# Designing a minibinder for DNA polymerase III subunit chi

A tryptophan offers its broad aromatic ring at the surface of our target, DNA polymerase III subunit chi from Rhodobacterales. Nearby lie a phenylalanine, two prolines and a stretch rich in asparagine and glutamine.

Target sequence: MGNAYFYHLTRRPMEETLIMLLCKAQDVGWRVAIRSEDHNLLSRLDEYLWKINDFLPHGLAGGQNDANQPILLTLHKISNYAKCLMSVDGTVVDPEEVKYLERVCILFDGEDPDQLRMARNQWRSLKDAAVPSQYWSDQSGSWEKRAEA

Starting 94-residue minibinder: MSKKELIKKLTEEISKELIKAVGEYEELSEEDLNQLDWIAETFARAYKSSKDKEEALKKMEKFVKYHVNGIDKDYLIGVLENLAEKLEEEEKEN

A model of the two together, with the target as the first chain:
Amino acid sequence: MGNAYFYHLTRRPMEETLIMLLCKAQDVGWRVAIRSEDHNLLSRLDEYLWKINDFLPHGLAGGQNDANQPILLTLHKISNYAKCLMSVDGTVVDPEEVKYLERVCILFDGEDPDQLRMARNQWRSLKDAAVPSQYWSDQSGSWEKRAEA
Amino acid sequence: MSKKELIKKLTEEISKELIKAVGEYEELSEEDLNQLDWIAETFARAYKSSKDKEEALKKMEKFVKYHVNGIDKDYLIGVLENLAEKLEEEEKEN
């Protein structure tokens, strides 16, 4: 049973938090899938992640090398065998899918009412499915755990 | 040409050169060929997303160090350096 981590973004762009999480995953040798239903967002992240100084090799799903990618940017299917899934715009993760994962990170923009509502609904849904969950906020200026279930 | 088509075309060019260069060095299995294609795609993307070949090669040095196995890493980096030079010269000719 995987653990879910909710990241309530209030002070920094989603990309900054995403890079922090990707670097942590890389340091421990984890493969990552980054999921969004917004293909344009995934395309922009793909280009952005190659331009930063951090060492984060990755690929958009649908290429010939999906199975090899340490970080896969995907609309849905985890084809790189990642056990760590990062939802970057509040895109909903099926509680049944979490059973086959080690970690789910759900990043959502606190200034976007739709993302906030979706994240709160997902928190409730994962709790009802007995998925261990943590809720983190950067409202104070640093990441602090605000809730646990 | 779209960015996706450009990356695919560049990947194919780099893959052919990697297979040629590494195949002179050692016998290549099907698994080796798949890995070389992956390295080629990664290099194509690093090359196109970097301001110059030096930045692209720094990214590839880290990639090869941490993710590539079963191939002589110093030799591979040397091959990538030569390929970066060749690609830069081709851009000047076009």

At the outset, the binder's second helix sets R45 against the target's tryptophan, W50, and W38 against target N65, N68 and P70. From its third helix, F63 meets target P57 and H67 meets target P70. All structures and binding outcomes here come from computation, not measurement.

## D37S+E41R

Do the predictions make D37S+E41R worth synthesizing for tighter binding?

Result: No, it is predicted to bind worse than the starting design, which stays.

Neither helix 2 acid has a lasting target contact to lose, and the variant cannot be placed reliably, so the contacts leave the decline unexplained.

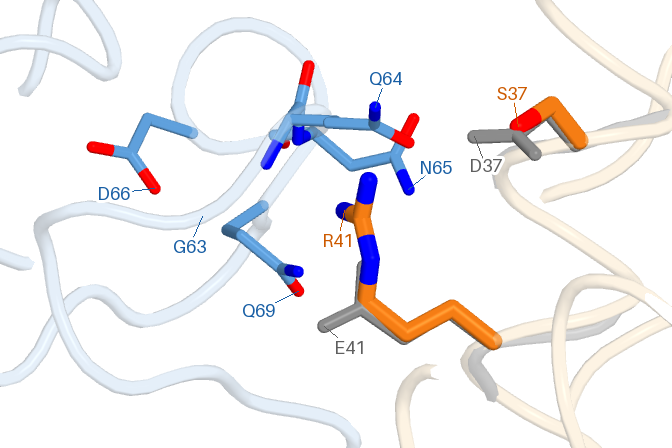
D37S+E41R overlaid on the earlier pose near target Q64, N65 and Q69, with old side chains gray, new ones orange and target residues blue. Dashes in these pictures mark polar contacts in a single prediction; the text goes by what most predictions agree on, which may be fewer bonds.

## S49A+K59R

Is S49A+K59R expected to enhance affinity, reduce it or leave it alone?

Result: Predicted affinity improves, making this the best design so far.

In helix 2, A49 rests against target W50, where serine had no stable contact. In helix 3, K59 only grazed target F55, whereas arginine lies against it and hydrogen-bonds to the target backbone at W50 and I52. A methyl group and a flat guanidinium both suit aromatic neighbors, so either substitution could be responsible.

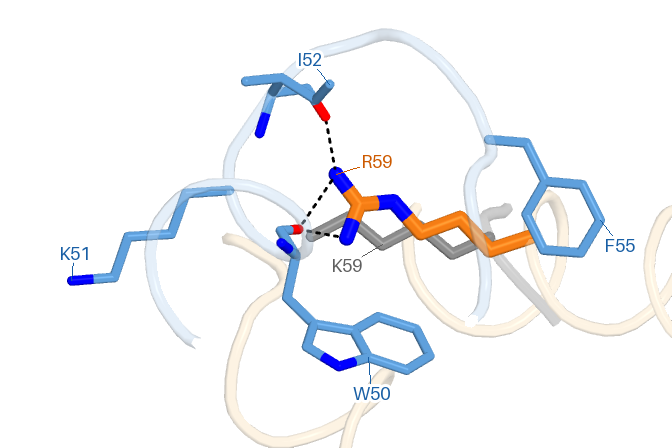
K59R beside target W50, I52 and F55.

## N34L+F63W

Would predicted binding suffer with N34L+F63W?

Result: Yes, it falls steeply in the prediction, and the variant is dropped.

Binder N34, in helix 2, had brushed target N65 and N68, while binder F63 covered target F55 and P57. No dependable pose emerges for the variant. Tryptophan may be too bulky, or leucine ill suited to the amides.

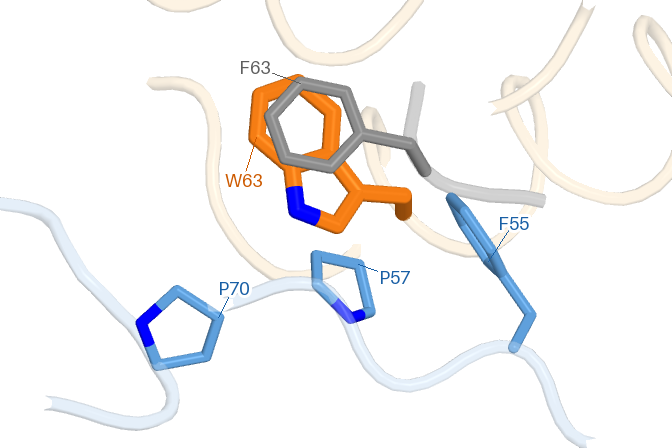
F63W with target F55, P57 and P70.

## K3E+R45G

Is K3E+R45G worth making for a predicted gain in binding?

Result: No, it is expected to bind far worse.

Binder K3, in helix 1, scarcely reached target E47, but binder R45 formed a salt bridge with target D46 and leaned on W50. Glycine can do neither and tends to destabilize helices. That makes R45G the likelier cause, though the variant's placement is uncertain.

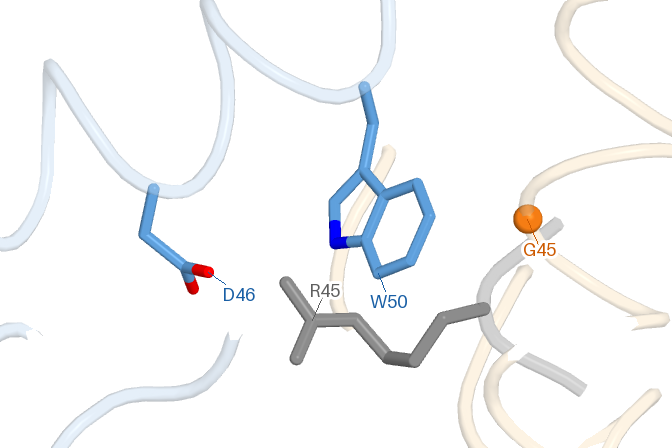
R45G with target D46 and W50.

## S2T+D37N

How should we categorize the modelled effect of S2T+D37N?

Result: It is predicted to enhance affinity, and both substitutions are kept.

Binder position 2, in a loop, has no regular partner before or after. Binder D37 by now hydrogen-bonds to target N65. Asparagine keeps that bond and also nestles against target Q64, bonding to it too. An amide can both donate and accept hydrogen bonds, which may suit this polar loop.

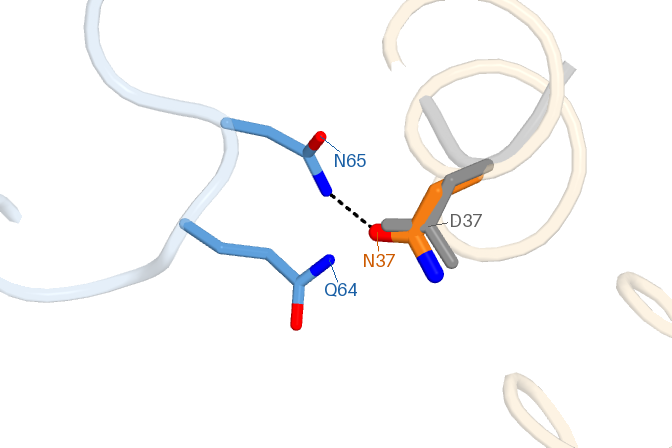
D37N beside target Q64 and N65.

## V22M+N34S+F63L

If we make V22M+N34S+F63L, is binding expected to suffer?

Result: No, predicted binding improves, and all three carry forward.

Binder S34 hydrogen-bonds to target N68, which asparagine only skimmed. Binder L63 covers target F55 and P57 as phenylalanine did, and position 22 in helix 1 stays out of contact. Elsewhere, binder W38 regains target P70, while binder N37 loses its bond to target N65. The smaller side chains at 34 and 63 may let the helices settle better.

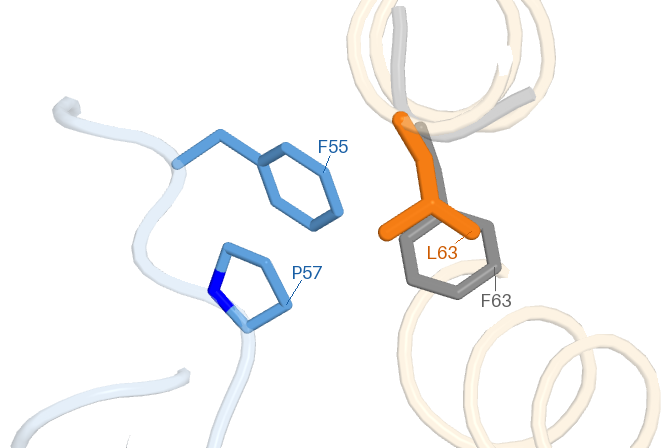
F63L with target F55 and P57.

## A46K+L63A

Does A46K+L63A merit synthesis on predicted binding strength?

Result: Probably not; computed binding is about the same, so neither substitution is kept.

In helix 2, K46 lies against target W50 and F55, which alanine hardly reached. Binder A63 keeps target F55 but gives up P57, which binder W38 and T42 pick up. Binder S34 adds a backbone hydrogen bond with target N68, while binder R59 loses its bond to target I52. These gains and losses may cancel.

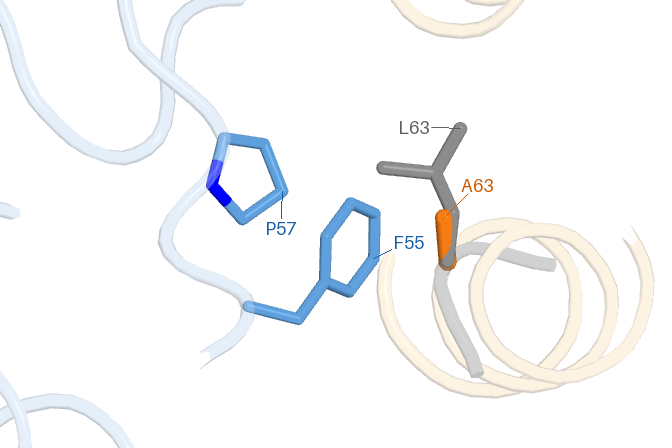
L63A with target F55 and P57.

## R59M

Is R59M predicted to be affinity-enhancing, affinity-reducing or neutral?

Result: Strongly affinity-reducing in the prediction, so arginine stays.

Methionine still touches target F55 but cannot donate arginine's hydrogen bond to the target's I52 backbone. A new bond from binder R45 to the backbone of target H58 does not compensate. The previous variant lost the I52 bond with no net cost, so arginine's charge or shape probably matters as well.

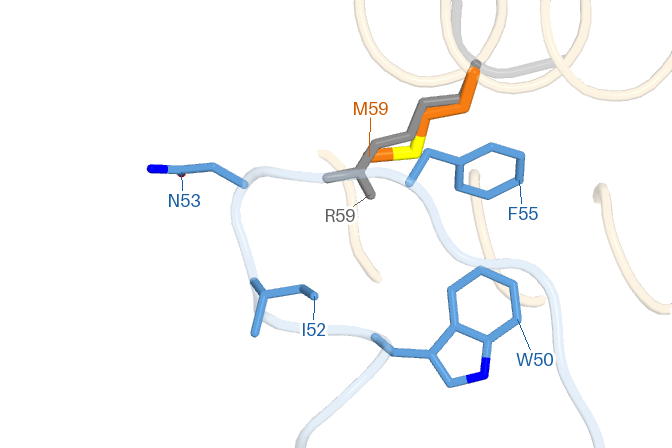
R59M among target W50, I52, N53 and F55.

## W38L+E41S+R59Y

Would W38L+E41S+R59Y hurt modelled binding?

Result: Yes, a large loss is predicted.

Binder W38 had nestled against target N65, N68 and P70, with a backbone hydrogen bond to N65 and a further bond to Q69. Binder E41 also bonded to target N65. The variant has no trustworthy pose, and since it removes R59 too, the blame cannot be divided.

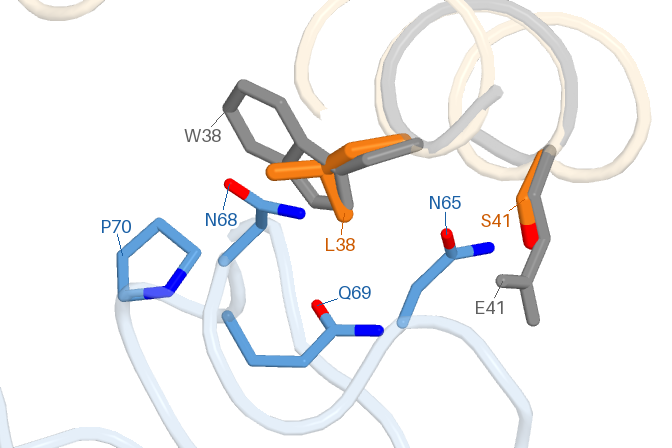
W38L+E41S overlaid on the earlier pose near target N65, N68, Q69 and P70.

## Q35L+R45M

Do the predictions recommend making Q35L+R45M?

Result: No, it is expected to bind much more weakly.

In helix 2, L35 meets target N68 more fully than glutamine did, and M45 keeps target W50 but loses the salt bridge to D46. The binder shifts, and its S34, W38 and T42 gain contacts with target N65, Q69 and F55, respectively. Hydrogen bonds disappear between binder S34 and target N68, and from binder W38 and E41 to target N65. The salt bridge may help hold the helix in register.

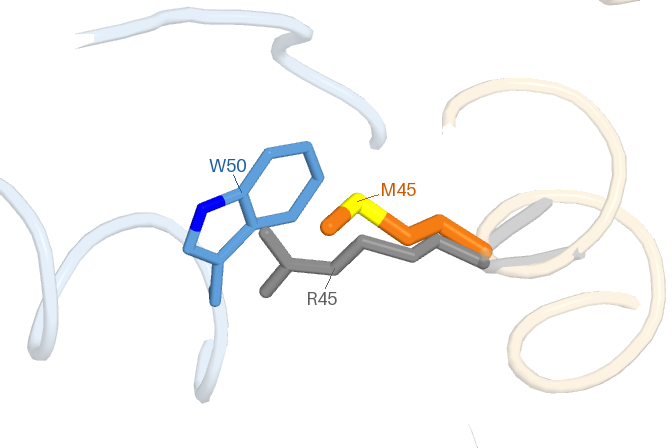
R45M near target W50, with the old binder overlaid on the new pose.

## E41Y+A46Y+L63N

Which way does E41Y+A46Y+L63N move computed affinity, if at all?

Result: Predicted affinity drops sharply.

The variant replaces E41, which bonded to target N65, and puts a polar side chain where leucine covered target F55 and P57. Tyrosine at binder position 46 may also crowd target W50 and F55. Without a reliable pose, these explanations remain guesses.

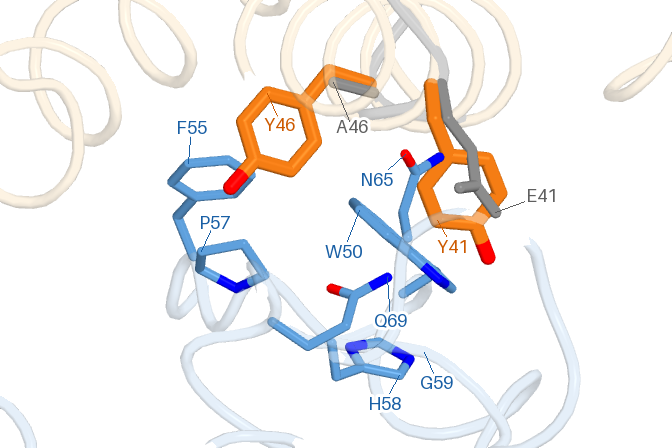
E41Y+A46Y overlaid on the earlier pose near target W50, F55, P57 and N65.

## M22V+L63F+N82S

Is binding expected to suffer under M22V+L63F+N82S?

Result: Yes, predicted binding weakens.

Binder positions 22 and 82, the latter in helix 4, remain off the interface. Phenylalanine touches target F55 and P57 just as leucine did, but binder S34 loses its bond to target N68 and binder W38 leaves target P70. Binder N37 gains a bond to target Q64, while binder K3 approaches the like-charged target K51. The larger ring may disturb the overall fit.

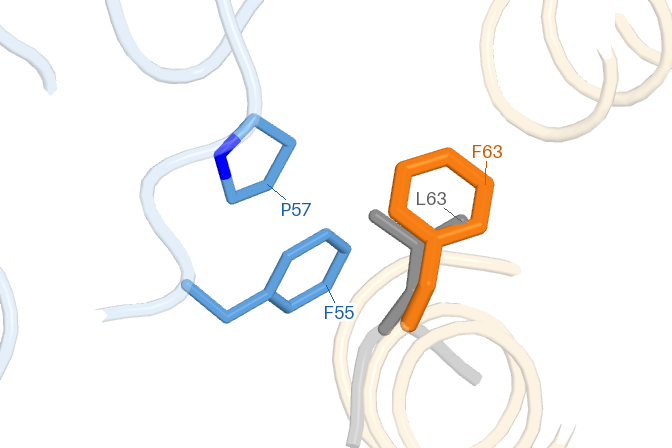
L63F with target F55 and P57.

## S34Q+R59E

Going by predicted binding, is S34Q+R59E worth synthesizing?

Result: No, the prediction is far worse.

Glutamine may be too long to reproduce serine's bond to target N68. Glutamate reverses the charge beside target F55 and cannot donate a hydrogen bond to the I52 backbone. The variant's own contacts are uncertain, but the outcome agrees with R59M.

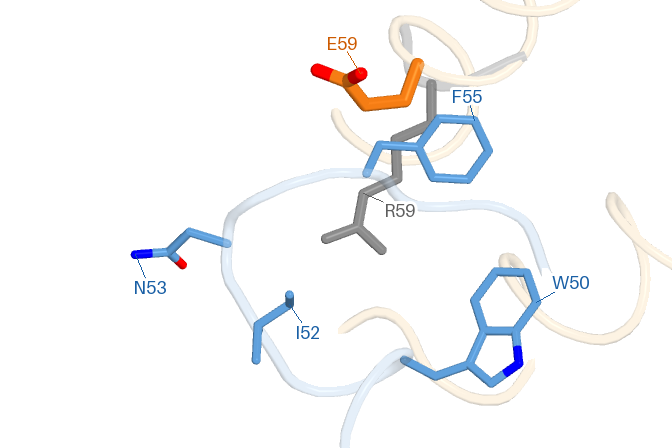
R59E overlaid on the earlier pose near target W50, I52 and F55.

## Y66N

Does modelling class Y66N as enhancing, reducing or neutral for affinity?

Result: It is predicted to be affinity-enhancing and becomes the best design so far.

Neither side chain at this helix 3 position holds a consistent contact with the target, so the contacts do not explain the gain.

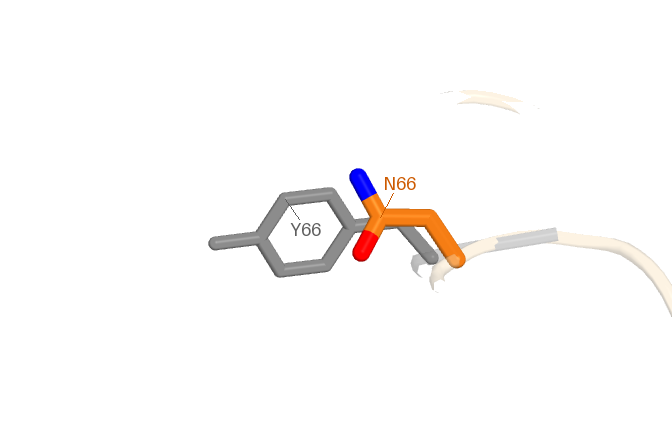
Y66N, with no target residue close enough to draw.

## E89K

Would E89K cost any predicted binding?

Result: No, binding is expected to hold steady, and the substitution is not adopted.

This charge reversal sits in helix 4, where neither side chain engages the target.

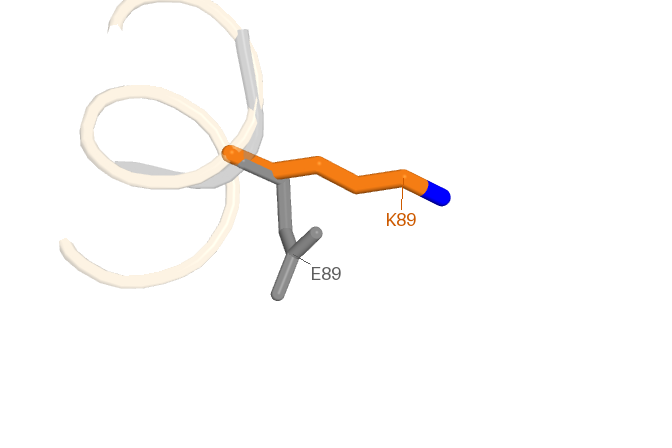
E89K, with no target residue in drawing range.

## Y25K+E26Q+F43A

Do the calculations justify making Y25K+E26Q+F43A for tighter binding?

Result: Probably not; predicted binding is essentially unchanged, and the variant is set aside.

These binder positions, in helix 1, the following loop and helix 2, lack lasting target contacts before and after. Binder K62 newly rests on target F55, with no evident net benefit.

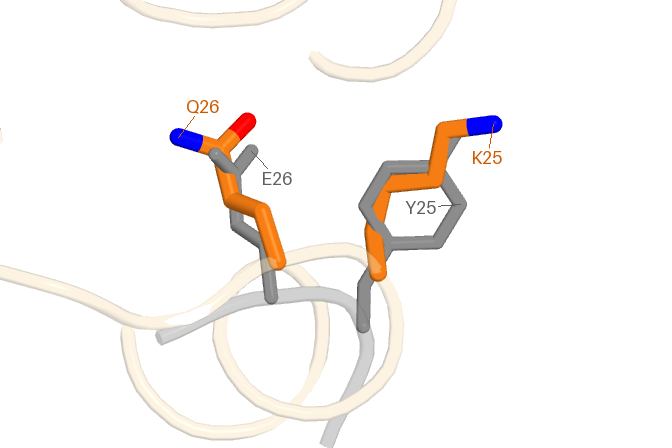
Y25K+E26Q, with no target residue near enough to show.

## Y25K+L33V+D74E

What is the expected effect of Y25K+L33V+D74E on affinity?

Result: A large reduction is predicted.

None of these positions, in binder helices 1, 2 and 4, engages the target in either design, so the contacts offer no explanation. Y25K was tolerated in the previous variant, which points tentatively to L33V, D74E or the combination.

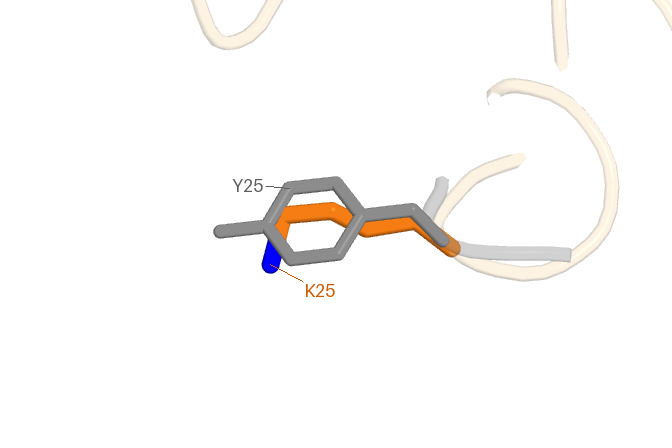
Y25K, with the old binder overlaid on the new pose and no target residue in range.

## K51E+K86R

If K51E+K86R were made, would computed binding suffer?

Result: Yes, it is predicted to weaken, and the variant is discarded.

Binder position 51 lies in a loop and 86 in helix 4. Neither has a persistent target partner before or after, leaving the cause unclear.

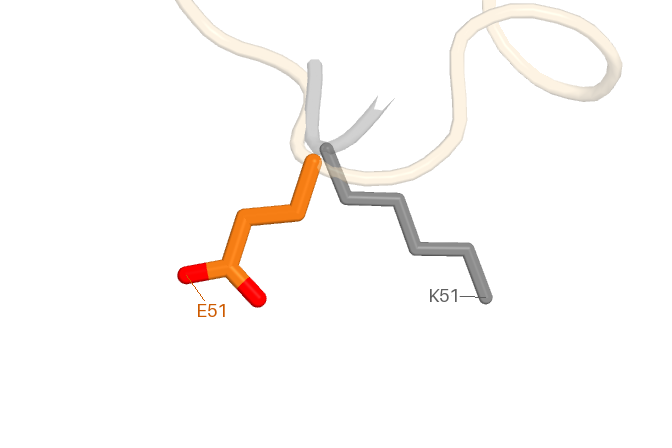
Binder K51E, with no target residue close enough to draw.

## The overall best design

The best design carries S2T+V22M+N34S+D37N+S49A+K59R+F63L+Y66N. It is predicted to bind far better than the start, and its interface is modelled with confidence.

Final sequence: MTKKELIKKLTEEISKELIKAMGEYEELSEEDLSQLNWIAETFARAYKASKDKEEALKRMEKLVKNHVNGIDKDYLIGVLENLAEKLEEEEKEN

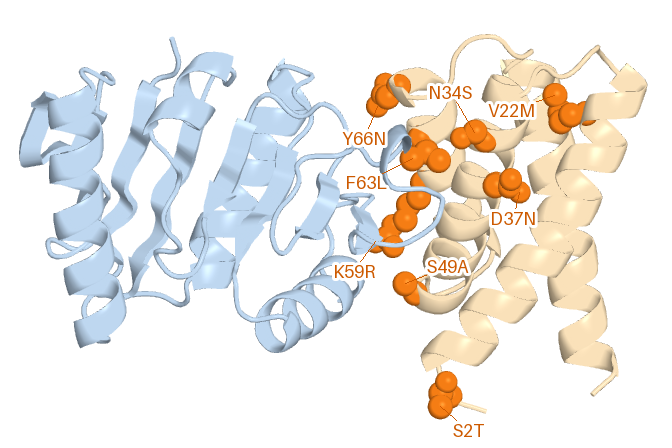
The whole final complex, with the target pale blue, the binder pale orange and side chains that differ from the start as orange spheres.

## What this target wants

Around target W50 and F55, the predictions favor two binder arginines. R45 lies on the tryptophan and pairs with target D46, with a small A49 also meeting the ring. R59 lies on the phenylalanine, although its earlier backbone hydrogen bonds are not seen in the final model. At binder position 63, a medium-sized hydrophobic leucine appears to suit target F55 and P57.

Along the target's polar stretch, the predictions favor an aromatic ring flanked by hydrogen-bonding side chains. Binder W38 spans target N65, N68, Q69 and P70, while binder S34, E41 and H67 meet target N68, N65 and P70, respectively. They also favor asparagine at binder position 66, despite its lack of a target contact.

The predictions argue against replacing either arginine, even with a methionine that preserves the nonpolar contact. More tentatively, since these substitutions come in combinations, they discourage replacing binder W38 or E41, using leucine or glutamine at 34, and putting a bulky aromatic or a polar side chain at 63.